# Fitting a minibinder to a DUF4826 protein

A tyrosine on one of the target's helices marks this site: its ring offers a surface to pack against, and its hydroxyl can form hydrogen bonds. The target is a DUF4826 domain-containing protein from unclassified Gammaproteobacteria, possibly one domain of it, and the binder is a helical miniprotein of 94 residues. All structures and outcomes here are computed, not measured.

Target: MTQNSSRTSSHADSEKDWNKEQYVAAMKYCQKNQLIVDKFDAANSRVLPPVLAIWKVQLKSKPLKAVWIIGGSVLMDHVDASVAPDARAALKHFSLNWQLRASQLEQDLANNVNVNLSKEKQQEVIDTLVRKAETLYQLADDSNIWN

Starting binder: MSEESRDEIRERLRKFREEFNEDDGVSNDEIQEVLEERGLGHIRFPIEVFKKVFKAQERFLEKAAEDGVDEEEARKALREFASFALQLLKALAQ

The predicted pose of the binder on its target:
């Protein structure tokens, strides 16, 4: 009988590599968006391999003193840390933010604002953004993940 | 916490990853590019108003769950709520 002993990955090792990649991506996001990092608040951050990470990041820049940054299989984004008291609530806030952006895109579509894309492509972007926002909320609302 | 429970959580997270990566013909990069072209790549609303809107969303979803609203109706309601919330946020920003 052949055991699956040749598999070298403990889940912990694979997850550590993924977590490091998400941290690097978050640092690059901060550089691109001119967010001057003081430190990552590890105690308040949550990393959920292999899906997403949500970081609480203290900043040196003004007027924002801290932000939540989301990354992974989702759109990278950030919001003022004061909108949510913890990572779980922050995910729900990102979901609302994405739905608001989708609503704005829907208005742009109805008003023919974006002439660079076909209406069909614009609708595809809107529908996809809404679906991702809904999936994010479902993840945030899953009590089995957040026990 | 048992190892079986940890395996269940891992499987749940893998399924969420599949849902996020579901091929709708539009990648995260494409969505980000469209948002940036429209000036929506980084939206900030007045924080106090945004907190009220978020609280209203949570109350709305809690009520929908109490009333036994099915998933499709809940999704439609969220879209309608977001549209209303956007109008409110714009009105308060004037």
């Amino acid at each position: 009988m052949t055991q699956n002993s040749s598999r070298t990955s403990s889940h912990a090792d694979s997850e550590k590599d993924w977590n490091k990649e998400q941290y690097v991506a978050a640092m690059k996001y901060c550089q691109k968006n001119q967010l001057i990092v003081d430190k990552f608040d590890a105690a308040n951050s949550r990393v959920l391999p292999p899906v997403l990470a949500i970081w609480k990041v203290q900043l040196k820049s003004k007027p924002l003193k801290a932000v939540w940054i989301i990354g992974g299989s989702v759109l990278m984004d950030h919001v003022d840390a004061s909108v949510a008291p913890d990572a779980r609530a922050a995910l729900k806030h990102f979901s609302l933010n994405w739905q608001l952006r989708a609503s704005q895109l829907e208005q742009d579509l109805a008003n023919n604002v974006n002439v660079n894309l076909s209406k069909e492509k614009q609708q595809e972007v809107i529908d996809t953004l809404v679906r991702k926002a809904e999936t994010l909320y479902q993840l945030a609302d899953d009590s089995n993940i957040w026990n | 916490m048992s190892e079986e429970s940890r395996d269940e959580i891992r499987e749940r997270l893998r399924k969420f990853r599949e849902e996020f990566n579901e091929d709708d013909g539009v990648s995260n990069d494409e969505i980000q590019e469209v948002l940036e072209e429209r000036g929506l790549g980084h939206i900030r609303f007045p924080i106090e108003v945004f907190k009220k809107v978020f609280k209203a969303q949570e109350r709305f979803l809690e009520k929908a769950a109490e009333d036994g609203v099915d998933e499709e109706e809940a999704r439609k309601a969220l879209r309608e709520f977001a549209s209303f919330a956007l109008q409110l946020l714009k009105a308060l920003a004037q």

That tyrosine, Y137, meets binder helix 3, as do the target's K92, H93 and L96. Binder helix 1 lies against the target's P50 and V51, helix 2 against L105 and V125, and helix 4 along Q99 to Q107. Each variant carries mutations in the binder and is compared with the template, the best design so far.

## 1. What do L35P and F54L do together?

L35, in binder helix 2, packs against the target's R101 and L105. F54, in helix 3, rests on the target's K92, H93 and L96. The pair is predicted to be strongly deleterious, and the template stays.

P35 only grazes the target's V115, while L54 trades H93 for Y137. Proline may disturb the helix, and leucine lacks the broad face of an aromatic ring. Either could be responsible.

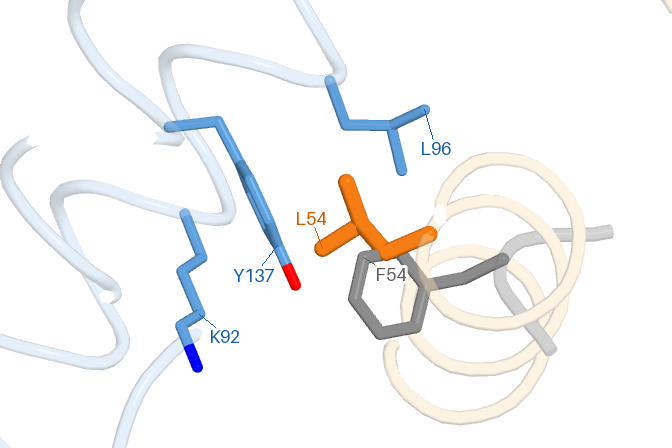
F54L near the target's K92, L96 and Y137, with the old binder laid onto the new pose, the old side chain gray, the new one orange and target residues blue. Here and below, any dashes link polar atoms that lie close in one sampled model; some don't hold up in repeat predictions, and the text doesn't count them.

## 2. How does Q57Y affect the interface?

Q57, in binder helix 3, touches only the target's L96. The mutation is expected to enhance affinity, and this variant becomes the template.

Y57 keeps L96, packs against the target's Y137 and hydrogen-bonds to its S95. Tyrosine probably suits this partly polar patch because its ring covers nonpolar surface while its hydroxyl finds a partner.

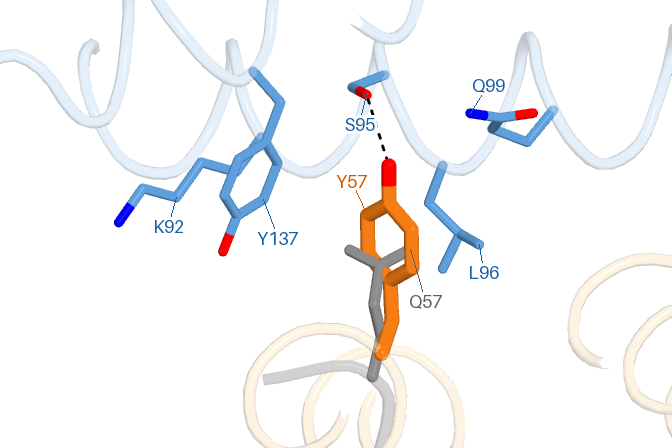
Q57Y with the target's K92, S95, L96, Q99 and Y137.

## 3. What follows from L40F with L89Q?

L40, in a binder loop, packs against the target's Q104 and L105 and makes a backbone hydrogen bond to R101. L89, in helix 4, touches the target's L100. The combination is computed to be unfavorable and is dropped.

F40 keeps those contacts and adds the target's D108, but Q89 has no steady partner. Losing a leucine-to-leucine contact is a plausible cost, though the two mutations cannot be separated here.

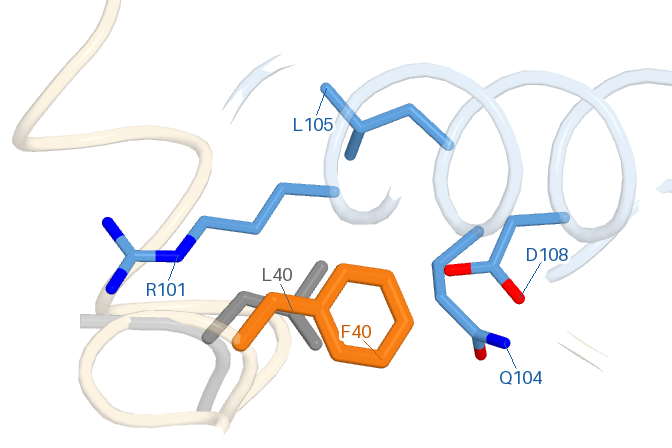
L40F with the target's R101, Q104, L105 and D108.

## 4. What happens with R17A?

R17, in binder helix 1, lies against the target's P50 and V51. Alanine here is predicted to be damaging, so arginine stays.

A17 still touches both residues, so the local contacts do not explain the result. Arginine's long chain may simply cover them more fully.

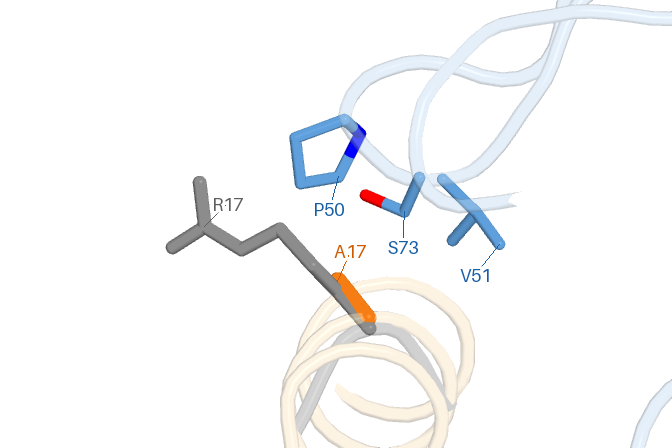
R17A with the target's P50, V51 and S73.

## 5. And with R17P?

The same binder arginine, resting on the target's P50 and V51, now becomes proline. This is expected to reduce affinity, and the template is unchanged.

P17 keeps P50 but exchanges V51 for the target's S73, and binder R12, L13 and F16 each lose a contact. Like alanine, proline has a short reach, and it may also shift the helix.

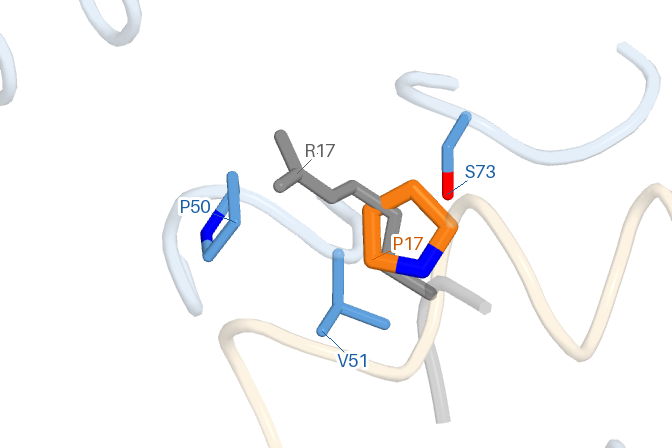
R17P with the target's P50, V51 and S73.

## 6. How do E37Y and L86K fare?

E37, in binder helix 2, has no steady target contact. L86, in helix 4, packs against the target's S103 and Q104. This variant is predicted to be deleterious and is set aside.

Y37 reaches the target's V115. K86 hydrogen-bonds to Q104 but leaves S103, and binder L89 loses the target's L100. Helix 4 may sit less snugly, although neither mutation is isolated.

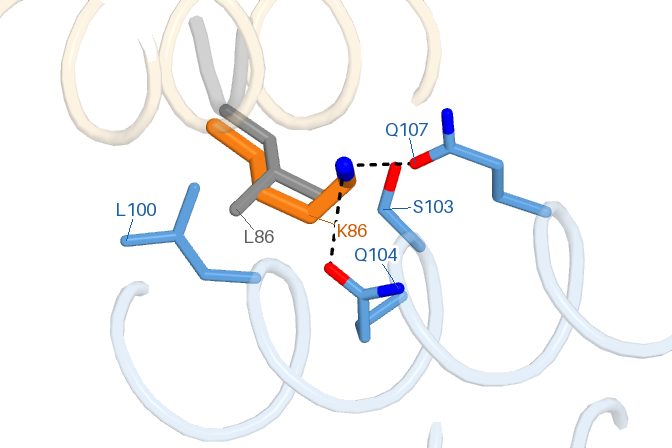
L86K with the target's L100, S103, Q104 and Q107.

## 7. What does L86P do alone?

Binder L86, which touches the target's S103 and Q104, becomes proline. The change is computed to be unfavorable, and leucine remains.

P86 contacts the target's S103 and Q107, while binder K90 loses its hydrogen bonds to Q104 and Q107. Proline lacks the backbone NH that a helix uses, so it probably alters how this stretch meets the target.

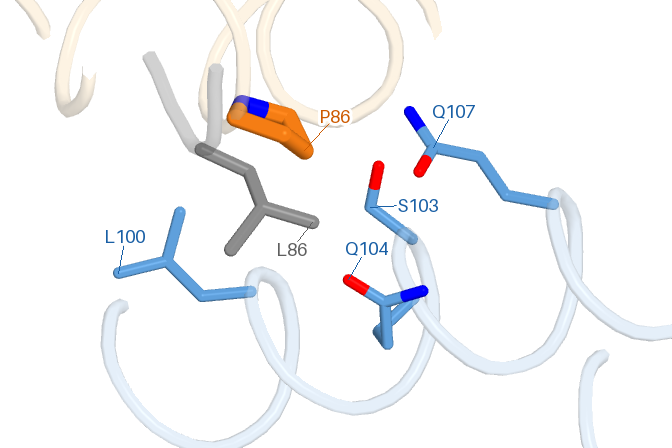
L86P with the target's L100, S103, Q104 and Q107.

## 8. What comes of D24S with L86H?

D24, in a binder loop, touches the target's T128 and forms a salt bridge with R131. Binder L86 again starts on the target's S103 and Q104. Together the mutations are expected to reduce affinity, and neither is kept.

S24 hydrogen-bonds to T128 but gives up the salt bridge. H86 keeps both neighbors and hydrogen-bonds to Q104, while binder K90 loses its own bond to that residue. The new bonds may not repay the lost ones, but each mutation's share is unknown.

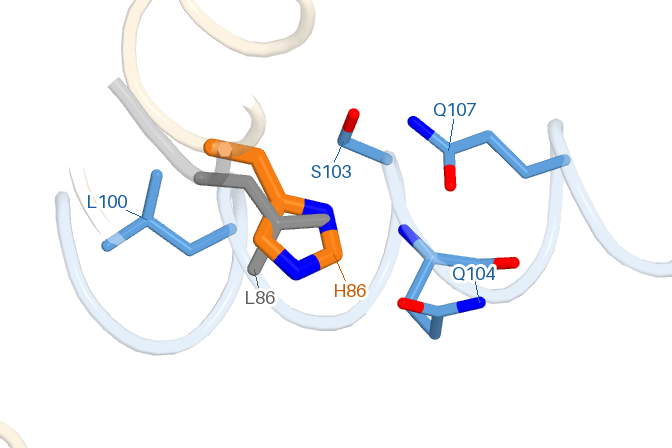
L86H with the target's L100, S103, Q104 and Q107.

## 9. How do E58Y and L86I combine?

E58, in binder helix 3, forms a salt bridge with the target's K92, and L86 rests on the target's S103 and Q104. The pair is predicted to be damaging, leaving the template as it is.

Y58 packs against K92 and the target's Y137 but has no charge to offer, and binder Y57 loses Y137. I86 moves over to the target's L100. The missing salt bridge, competition between the rings or isoleucine's different branching could each contribute.

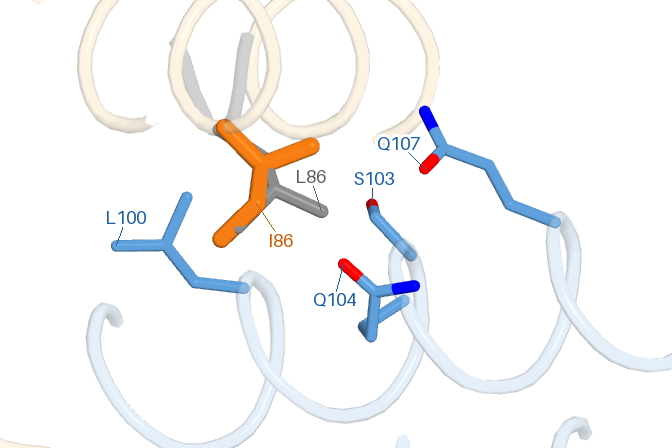
L86I with the target's L100, S103, Q104 and Q107.

## 10. What is the effect of L89A?

L89, near the end of binder helix 4, contacts the target's L100. Shortening it is computed to be unfavorable, and the mutation is not carried forward.

A89 makes no steady contact, and the other contacts are unchanged. Together with the glutamine in variant 3, this suggests that the position needs a nonpolar side chain long enough to reach L100.

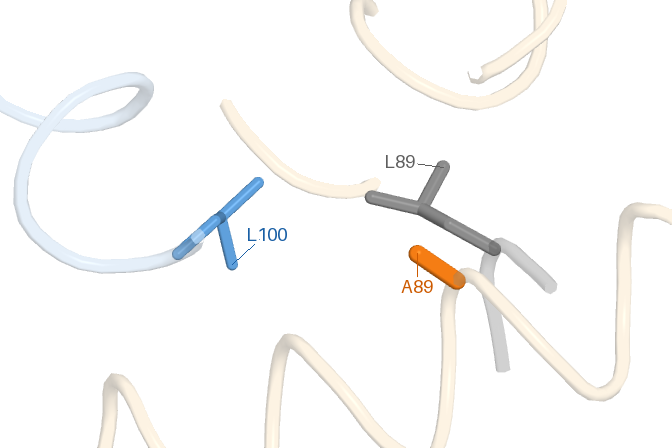
L89A with the target's L100.

## 11. What do E58D and L61M bring about?

In binder helix 3, E58 pairs with the target's K92 and L61 packs against its Y137. The variant is predicted to be advantageous, and both mutations enter the template.

D58 keeps the salt bridge and hydrogen-bonds to Y137 through both side chain and backbone. M61 stays on Y137, and binder Y57 gains packing with the target's S95 and Q99. A shorter acid and a flexible methionine may let the helix settle closer, but neither can be credited alone.

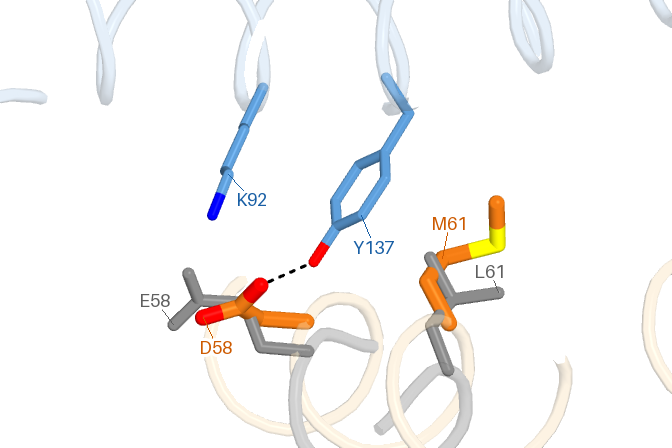
E58D and L61M with the target's K92 and Y137.

## 12. How does F50L compare?

F50, in binder helix 3, packs against the target's V83, H93, L96 and N97. Leucine is predicted to be neutral, so the template keeps phenylalanine.

L50 only brushes the target, but binder F45 now contacts the target's L100 and binder V53 its L96. These nonpolar neighbors may make up for the ring.

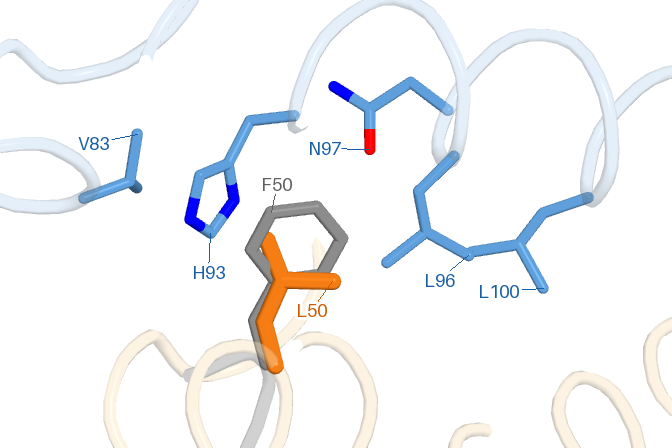
F50L with the target's V83, H93, L96, N97 and L100.

## 13. What results from V53I with F54M?

In binder helix 3, V53 grazes the target's L96, and F54 rests on its K92, H93 and L96. The pair is expected to reduce affinity sharply and is discarded.

I53 still only grazes L96. M54 loses H93, as leucine did, and binder Y57 loses packing with the target's S95 and Q99. The missing ring is the likelier cause, though V53I may contribute.

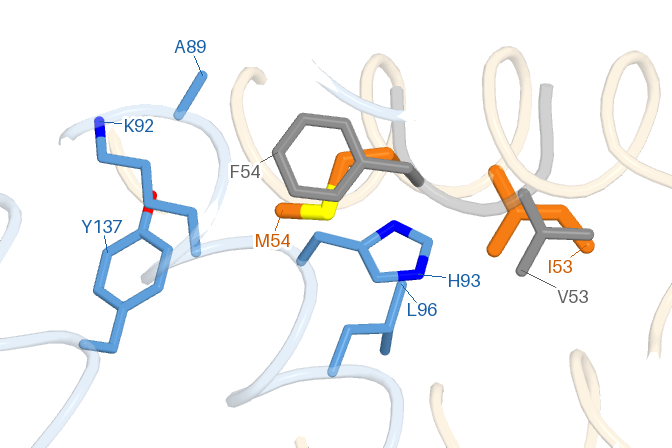
F54M and V53I with the target's A89, K92, H93, L96 and Y137.

## 14. What do E48G and E62Q change?

In binder helix 3, E48 has no steady target contact, and E62 just brushes the target's Y137. The mutations are predicted to be tolerated without clear gain, and the template stands.

G48 remains out of contact, while Q62 hydrogen-bonds to the target's Y137 and D141. Losses elsewhere, including binder R79's bond to the target's S103, may offset this.

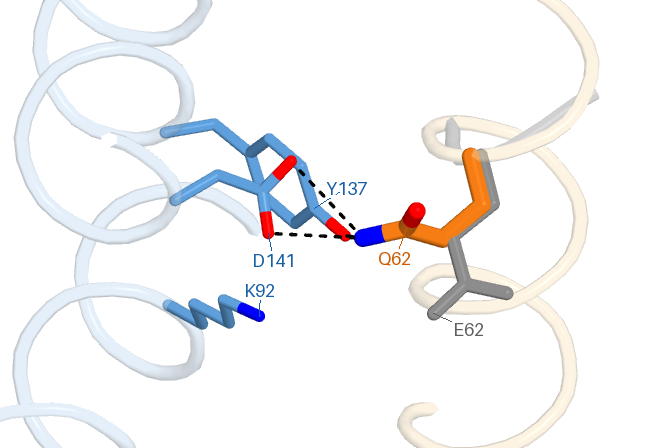
E62Q with the target's K92, Y137 and D141.

## 15. How does F54M fare with D70P?

Binder F54 starts on the target's K92, H93 and L96, while D70, in a binder loop, has no steady target contact. The variant is computed to be highly unfavorable and is not kept.

P70 makes no steady contact either. M54 again loses H93, and binder Y57 lets go of the target's S95. Every replacement of F54 loses H93 and accompanies a large predicted drop, which implicates the ring, although none is tested alone.

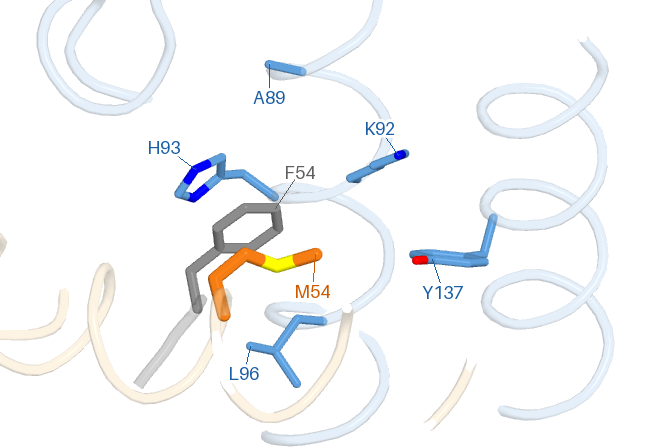
F54M with the target's A89, K92, H93, L96 and Y137.

## The resulting design

The best design is variant 11, carrying Q57Y, E58D and L61M. It is predicted to be strongly advantageous relative to the start, with a confidently modelled interface.

Final binder: MSEESRDEIRERLRKFREEFNEDDGVSNDEIQEVLEERGLGHIRFPIEVFKKVFKAYDRFMEKAAEDGVDEEEARKALREFASFALQLLKALAQ

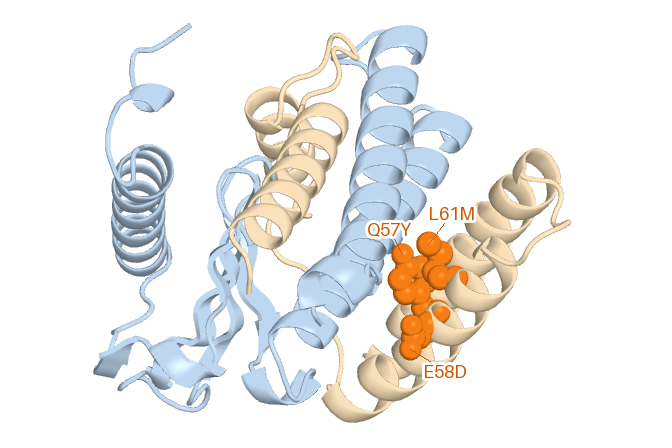
The whole final complex, with the target pale blue, the binder pale orange and side chains that differ from the start as orange spheres.

## What this target wants from a binder

The predictions favor a close fit between binder helix 3 and the target's K92, H93, S95, L96 and Y137. That means phenylalanine at binder position 54, tyrosine at 57, and a short acid at 58 paired with methionine at 61. Position 50 accepts leucine as well as phenylalanine.

Elsewhere they favor keeping binder R17 on the target's P50 and V51, L86 on S103 and Q104, and L89 on L100. Binder L13, F16, F20 and I31 also pack extensively in the models, but are untested.

They argue against prolines in the contacting helices, against shortening binder residues 17 or 89, and against removing the ring at 54. An added hydrogen bond is no guarantee of higher predicted affinity, especially when existing packing or salt bridges are lost alongside it.